Designing a minibinder against a Sel1 repeat-containing protein

The binder covers a mostly helical surface on a Sel1 repeat-containing protein from Gammaproteobacteria. Leucines, an isoleucine and a tryptophan lie between an acidic patch and a region of cysteines and mixed charges.

Target sequence: MLLNLSRKKSASISLQAAMTLTEWSERTIRRRVADGSLQCVSDNTASNKTLIYLKSIEADLCIPLSADDIELLKAADAGDAPAQTDLALLFLIHGKAKSAAYWLELAAKQNFPDAMHWLGRCYLCGEGFVKDETLALMWIAKAASLGHPVAQAQVEALSRQ

The minibinder has 63 residues and meets this surface with its first helix, where all the mutations below sit.

Starting binder sequence: MTKDERERRHAAILLTFVYKLNMLDRARAKARGAGSPEADDISAEIEQTQREFAAVLKQQAKE

Structure prediction before any mutation:
């Protein structure tokens, strides 16, 4: 009788997603994969596609994750810009601005205006970033140019000064 | 509580409402795409959440 395979329902995520969820460095994650304390889906895969089982880092998560949050995480890791933006909000709620910035930057690179606006707010407030009003205004203006209504109102208010 | 601590708490609460509303919007879009009657229940939850958000905004303005 063959042993049952492990449960196939366990979510797997990119190495970069695991870094945001644990606040560990890439080096730490790769070391733990190599010594067997983390489980990955593709142990022998070349460097580009290391996938970490989410269950392997469950005890080390820096934010709580519900089932709906895990579904969001999978969509964000697959490149969905609205999901990346919403996941970043979850990190911001828990004070994890550096992790939030990673996901916002991915969504902003896809020209998603909400992500650009949130990045602008992060640079204005300096939460986990070096405060940078110039960079903040550049992101807000870009969001406005793509139709973000709050960003448009902000740009309009600045024009009246 | 200091002014900064109050402002951080206010911001965290507001972010929670934004996140909840965004997750409800995602769930409603999925339900509508499937033709599920759950979309109407989700619409009602969105409206209730918006009312709660408005109440929180009013309370925070008093603080």
């Amino acid at each position: 009788m063959l042993l049952n395979l492990s449960r196939k329902k366990s979510a797997s995520i990119s190495l970069q997603a695991a870094m945001t969820l644990t606040e560990w460095s890439e080096r730490t994650i790769r070391r733990r994969v190599a010594d067997g304390s983390l489980q990955c889906v593709s142990d022998n895969t070349a460097s580009n596609k290391t996938l970490i089982y989410l269950k392997s880092i469950e005890a080390d998560l820096c934010i709580p994750l519900s089932a709906d949050d895990i579904e969001l995480l999978k969509a964000a890791d697959a490149g969905d810009a609205p999901a990346q933006t919403d996941l970043a909000l979850l990190f911001l709620i828990h004070g994890k601005a550096k992790s939030a910035a990673y996901w916002l930057e991915l969504a902003a690179k896809q020209n998603f205006p909400d992500a650009m606006h949130w990045l602008g707010r992060c640079y204005l407030c300096g939460e986990g970033f070096v405060k940078d009003e110039t960079l903040a205004l550049m992101w807000i203006a870009k969001a406005a140019s793509l139709g973000h209504p709050v960003a448009q109102a902000q740009v309009e208010a600045l024009s009246r000064q | 509580m200091t002014k900064d601590e109050r402002e951080r708490r206010h911001a965290a609460i507001l972010l929670t409402f934004v996140y909840k509303l965004n997750m409800l919007d995602r769930a409603r879009a999925k339900a509508r795409g499937a033709g599920s009657p759950e979309a109407d229940d989700i619409s009602a939850e969105i409206e209730q959440t918006q009312r709660e958000f408005a109440a929180v905004l009013k309370q925070q303005a008093k603080e």

All structures and binding outcomes here come from evaluating computer-built interfaces, and none is measured. Each round is compared with the baseline, the best design up to that point, and mutations carry forward only if they improve on it.

Round 1. Assume p.Val18Tyr is introduced. Is binding to the target predicted to drop?

Result: Yes, it is predicted to drop sharply. Binder Val18 only grazes target Leu89 and Trp118, and with tyrosine no reliable bound arrangement emerges. The large ring may not fit the available space.

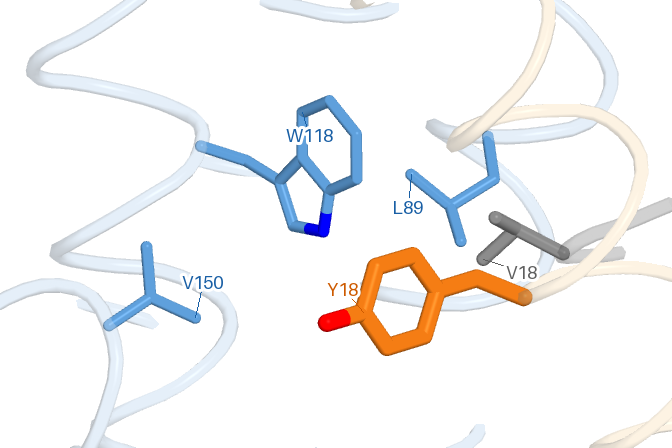
Close-up of p.Val18Tyr, with the old side chain in gray, the new one in orange, and target Leu89, Trp118 and Val150 in blue. The close-ups each come from a single predicted structure, whose polar contacts are dashed; the description keeps to bonds found in a majority of the models.

Round 2. Is the p.Met23Ser variant predicted to be a poorer binder than the baseline?

Result: Yes, a much poorer one in the prediction. Binder Met23 rests against target Asp68 and Leu72, whereas the serine variant cannot be placed with confidence. Serine is probably too short and polar to cover the leucine.

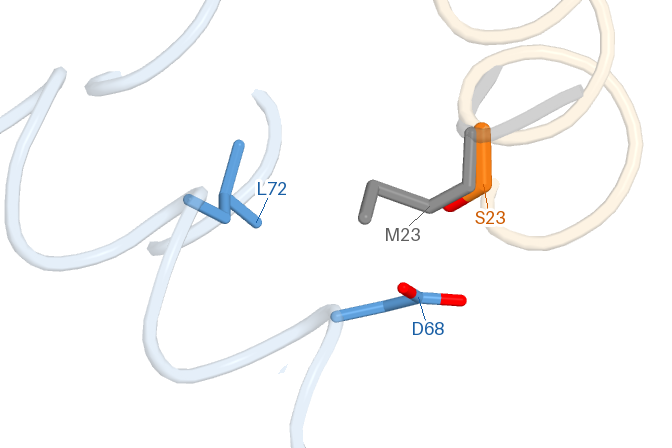
The p.Met23Ser site with target Asp68 and Leu72.

Round 3. Does p.Ala11Leu + p.Leu15Val improve predicted binding?

Result: Yes, greatly, and both mutations enter the baseline. Binder Ala11 has no stable contact, but Leu11 reaches target Trp118, Arg121 and Cys125. At binder position 15, valine keeps target Leu92 and Trp118 and trades Ile93 for Leu89.

Elsewhere, binder Asp4 gains a salt bridge to target Lys131, binder Glu7 and Arg8 meet target Cys125, and binder Tyr19 loses its packing against target Leu72 and Asp86. Added burial around the tryptophan may explain the gain, but neither mutation can take the credit alone.

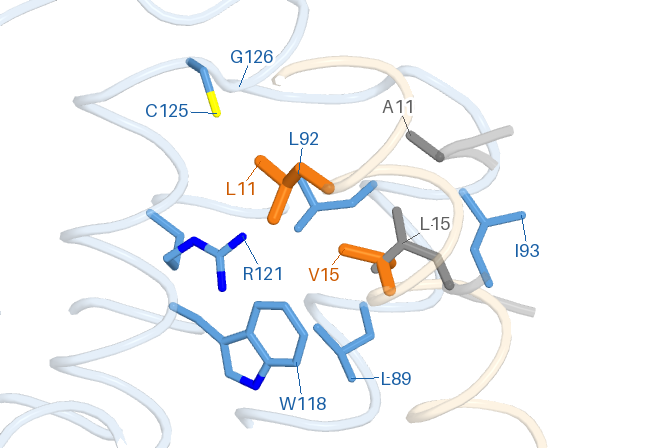
The p.Ala11Leu + p.Leu15Val sites with target Leu89, Leu92, Ile93, Trp118, Arg121 and Cys125.

Round 4. With p.Tyr19Phe + p.Arg26Ser, is the binder expected to become less sticky toward the target?

Result: Yes, it is expected to be far less sticky. In the baseline, binder Tyr19 hydrogen-bonds to target Asp69 and lies against Leu89, Leu90 and Ile93. Binder Arg26 forms a salt bridge with target Asp86, hydrogen-bonds to the Pro82 backbone and touches Leu72 and Ala83. The variant lacks both the hydroxyl and the charge and yields no dependable complex, though this round cannot separate their effects.

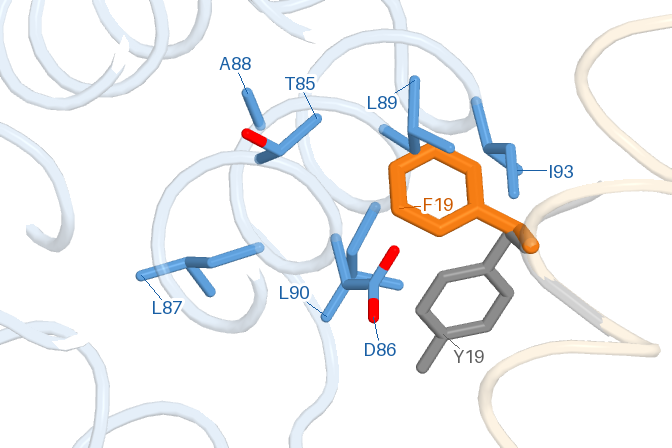
The p.Tyr19Phe mutation laid onto the earlier design's pose, with target Asp86, Leu89, Leu90 and Ile93.

Round 5. Statement: p.Thr16Arg would impair predicted recognition of the target. True?

Result: Not true; predicted recognition improves, and Arg16 joins the baseline. Binder Thr16 hardly reaches target Ile93, while arginine settles against it, plausibly using the nonpolar stretch of its longer side chain.

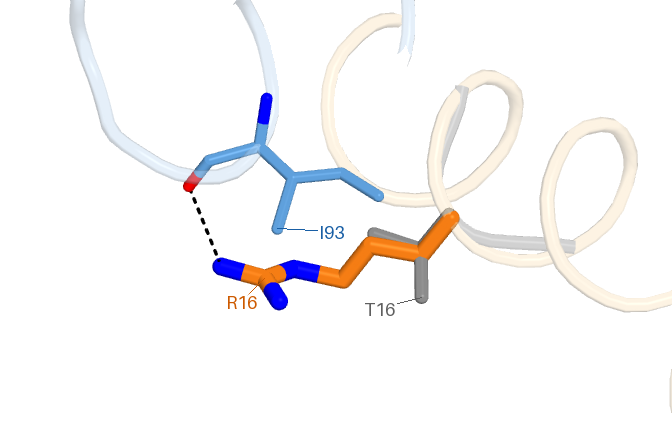
The p.Thr16Arg site with target Ile93.

Round 6. Is the p.Glu7Asp variant expected to bind the target worse?

Result: No, it is expected to bind about equally, so Glu7 stays. Both acidic residues touch target Cys125, suggesting that this contact tolerates a shorter side chain.

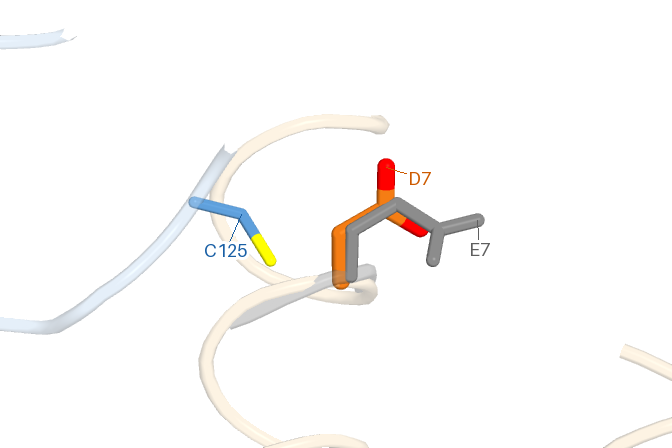
The p.Glu7Asp site with target Cys125.

Round 7. Assume p.Lys30Asn is introduced. Is binding predicted to drop?

Result: Yes, it is predicted to drop. Binder Lys30 forms a salt bridge with target Glu71, while asparagine finds no lasting partner. It presumably lacks the reach and charge suited to this acidic patch.

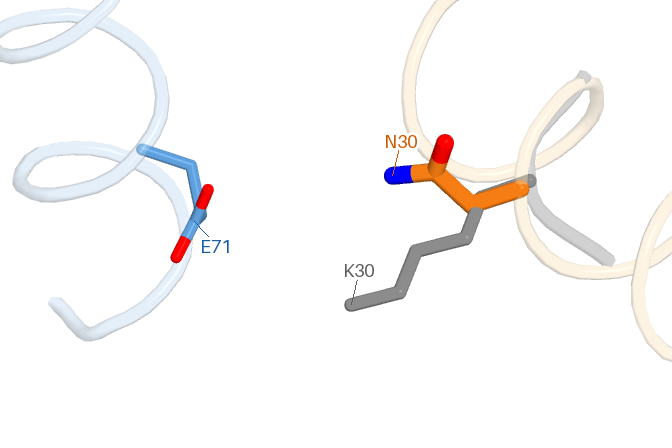
The p.Lys30Asn site with target Glu71.

Round 8. Is the p.Arg26Ser variant modelled as a poorer binder than the baseline?

Result: Yes, it is modelled as far poorer. Binder Arg26 lies against target Leu72 and Ala83 and pairs with Asp86, and with serine the binder's placement becomes uncertain. This mutation could therefore account for the loss in round 4, which leaves the effect of p.Tyr19Phe unknown.

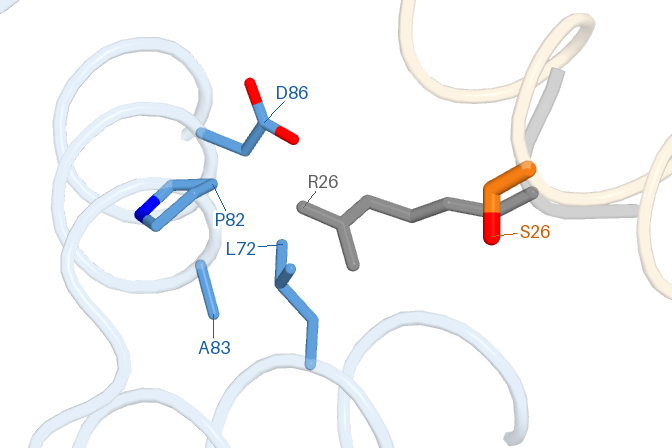
The p.Arg26Ser site with target Leu72, Pro82, Ala83 and Asp86.

Round 9. Does p.Val15Ala improve computed binding?

Result: No, it makes computed binding worse. Binder Val15 touches target Leu89, Leu92, Ile93 and Trp118, but alanine keeps only Leu89 and Trp118. Binder Leu11 also shifts from target Cys125 to Glu127, and binder Tyr19 picks up target Asp86. Alanine probably leaves the hydrophobic patch underfilled.

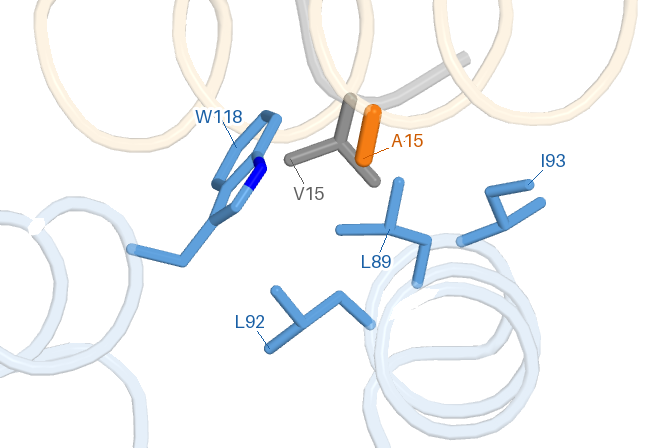
The p.Val15Ala site with target Leu89, Leu92, Ile93 and Trp118.

Round 10. With p.Arg8Lys + p.Lys30Arg, is the binder predicted to become less sticky?

Result: No, it is predicted to be about as sticky, and the baseline stands. At binder position 8, lysine still touches target Cys125 but loses the salt bridge to Glu127. At binder position 30, the salt bridge moves from target Glu71 to Asp68. Each swap may be harmless, or their effects may cancel.

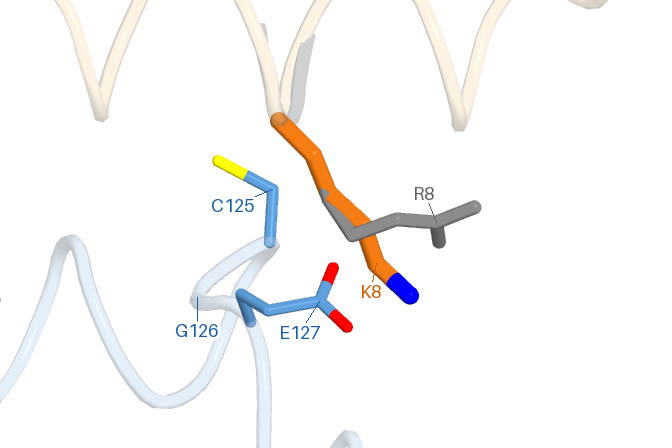
The p.Arg8Lys site with target Cys125, Gly126 and Glu127.

Round 11. Statement: p.Tyr19Lys would impair modelled recognition. True?

Result: True, modelled recognition is severely impaired. Binder Tyr19 bonds to target Asp69 while covering Leu89, Leu90 and Ile93, and the lysine variant has no convincing bound position. A flexible, charged chain seems a poor substitute for the ring, even with acids nearby.

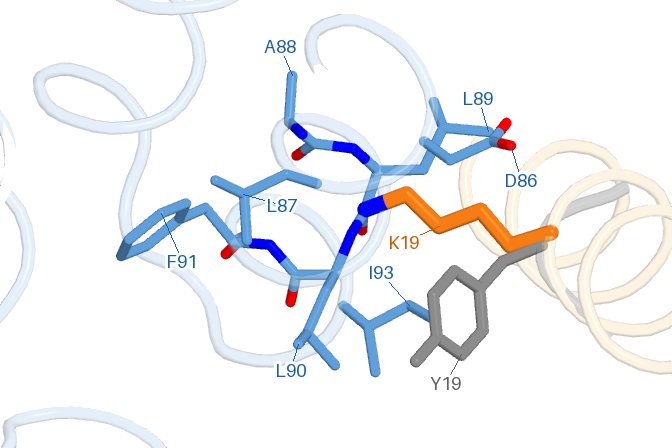
The p.Tyr19Lys variant laid onto the earlier design's pose, with target Asp86, Leu89, Leu90 and Ile93.

Round 12. Is the p.Tyr19His variant predicted to bind worse?

Result: Yes, predicted binding is much worse. No trustworthy complex emerges with histidine. Its smaller, more polar ring may be unable to reach target Asp69 and cover the leucines as tyrosine does.

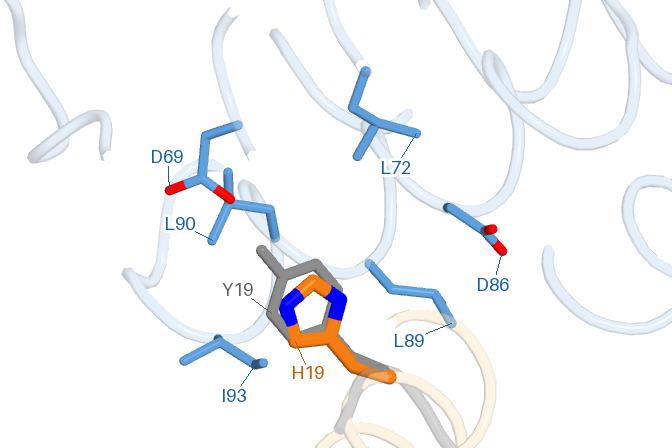
The p.Tyr19His site with target Asp69, Leu89, Leu90 and Ile93.

Round 13. Assume p.Arg16Ser is introduced. Is binding predicted to drop?

Result: Yes, it is predicted to drop. Serine only brushes target Ile93, where arginine rests against it, and binder Val15 loses that contact too. Together with round 5, this suggests that position 16 benefits from length.

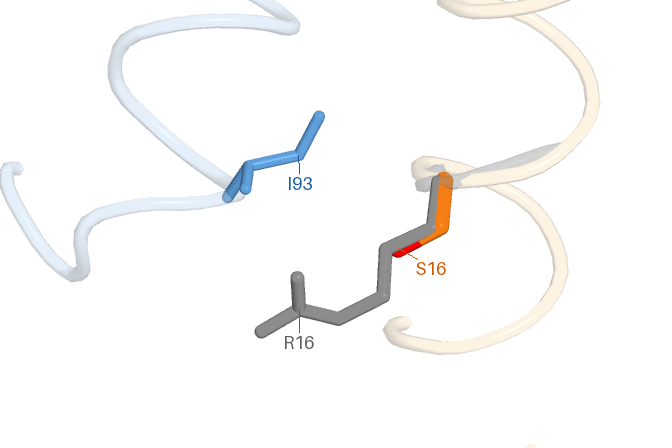
The p.Arg16Ser site with target Ile93.

Round 14. Is the p.Met23Gly variant expected to be a poorer binder than the baseline?

Result: Yes, it is expected to be far poorer. Glycine keeps none of methionine's packing against target Asp68 and Leu72, and may also loosen the helix. Since serine fares badly too, lost bulk is the likely shared cause.

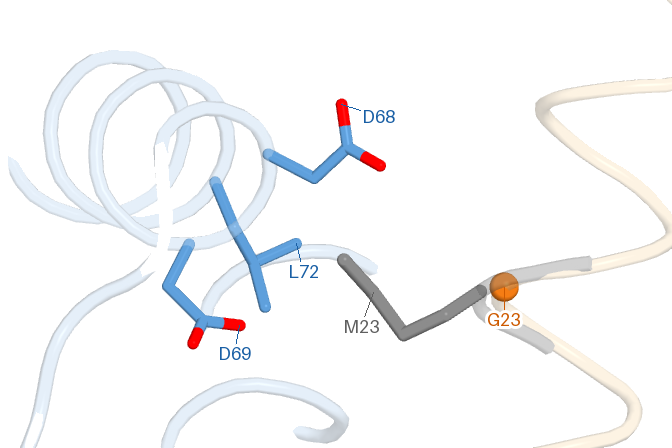
The p.Met23Gly site with target Asp68, Asp69 and Leu72.

Round 15. Does p.Tyr19Leu improve predicted binding?

Result: No, it makes predicted binding much worse. Leucine still touches target Leu89, Leu90 and Ile93 and adds Asp86, but the hydrogen bond to Asp69 is gone. Hydrophobic contact alone appears insufficient here.

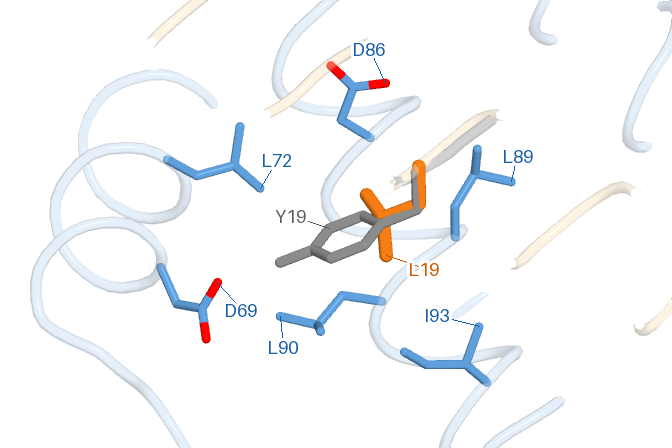
The p.Tyr19Leu site with target Asp69, Asp86, Leu89, Leu90 and Ile93.

Round 16. With p.Leu14Asp, is the binder expected to become less sticky?

Result: No, it is expected to be stickier, and Asp14 enters the baseline. Binder Leu14 touches only target Trp118. Aspartate keeps that contact and adds packing and a salt bridge with target Arg121, a charge match that probably drives the gain. Binder Arg8 also gains a hydrogen bond to the backbone of target Cys125, and binder Leu11 reaches target Cys122.

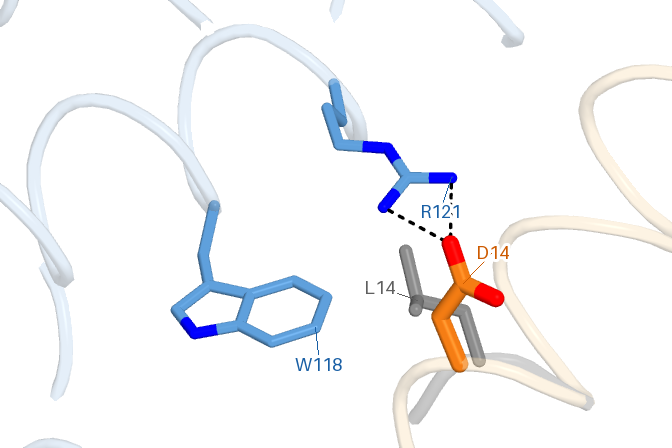
The p.Leu14Asp site with target Trp118 and Arg121.

Round 17. Statement: p.Tyr19Arg would impair computed recognition. True?

Result: True, computed recognition suffers greatly. Arginine keeps the contacts with target Leu89, Leu90 and Ile93 and replaces tyrosine's hydrogen bond with salt bridges to Asp69 and Asp86. However, binder Met23 loses target Asp68 and Leu72, while binder Arg26 loses target Ala83 and gains a salt bridge to Asp68. The new charge pairs apparently cannot make up for the missing ring and the disturbed neighbors.

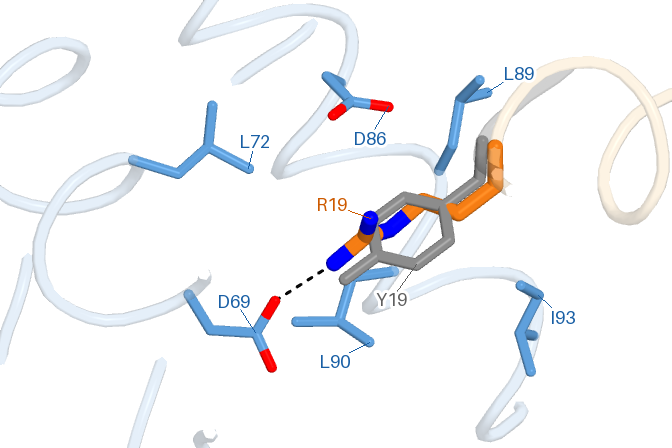
The p.Tyr19Arg site with target Asp69, Leu72, Asp86, Leu89, Leu90 and Ile93.

Round 18. Is the p.Leu11Lys variant predicted to bind worse?

Result: No, it is predicted to bind about equally, so Leu11 stays. Lysine preserves the packing against target Trp118, Arg121 and Cys122, and adds Cys125 and a salt bridge to Glu127. The contacts do not explain why these additions bring no gain.

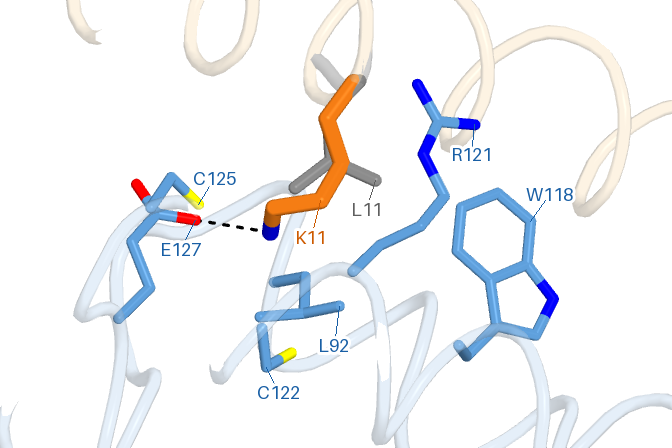
The p.Leu11Lys site with target Trp118, Arg121, Cys122, Cys125 and Glu127.

The best design in the series carries p.Ala11Leu + p.Leu14Asp + p.Leu15Val + p.Thr16Arg. It is predicted to bind far better than the start, and its interface is modelled with confidence.

Final binder sequence: MTKDERERRHLAIDVRFVYKLNMLDRARAKARGAGSPEADDISAEIEQTQREFAAVLKQQAKE

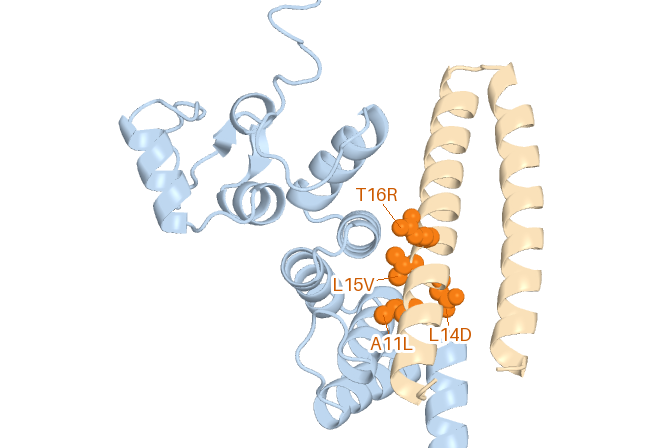
The whole final complex, with the target in pale blue, the binder in pale orange and side chains that differ from the start as orange spheres.

The predictions favor a binder helix anchored by Tyr19, Met23 and Arg26. Tyrosine offers a ring to the target's hydrophobic patch and a hydroxyl to target Asp69, methionine covers target Asp68 and Leu72, and arginine pairs with target Asp86. Around target Trp118, the favored binder has a long side chain at position 11 (leucine or lysine), aspartate at 14 facing target Arg121, and valine over alanine at 15. A long residue such as arginine suits position 16 beside target Ile93. Lysine is preferred to asparagine at 30, although its salt bridge is not among the final design's contacts.

The predictions argue against tyrosine at binder position 18, very small residues at 23, serine at 16 or 26, and lysine, histidine, leucine or arginine at 19. They favor an added charge pair at position 14, but extra salt bridges alone do not guarantee a gain, especially where neighboring packing is lost.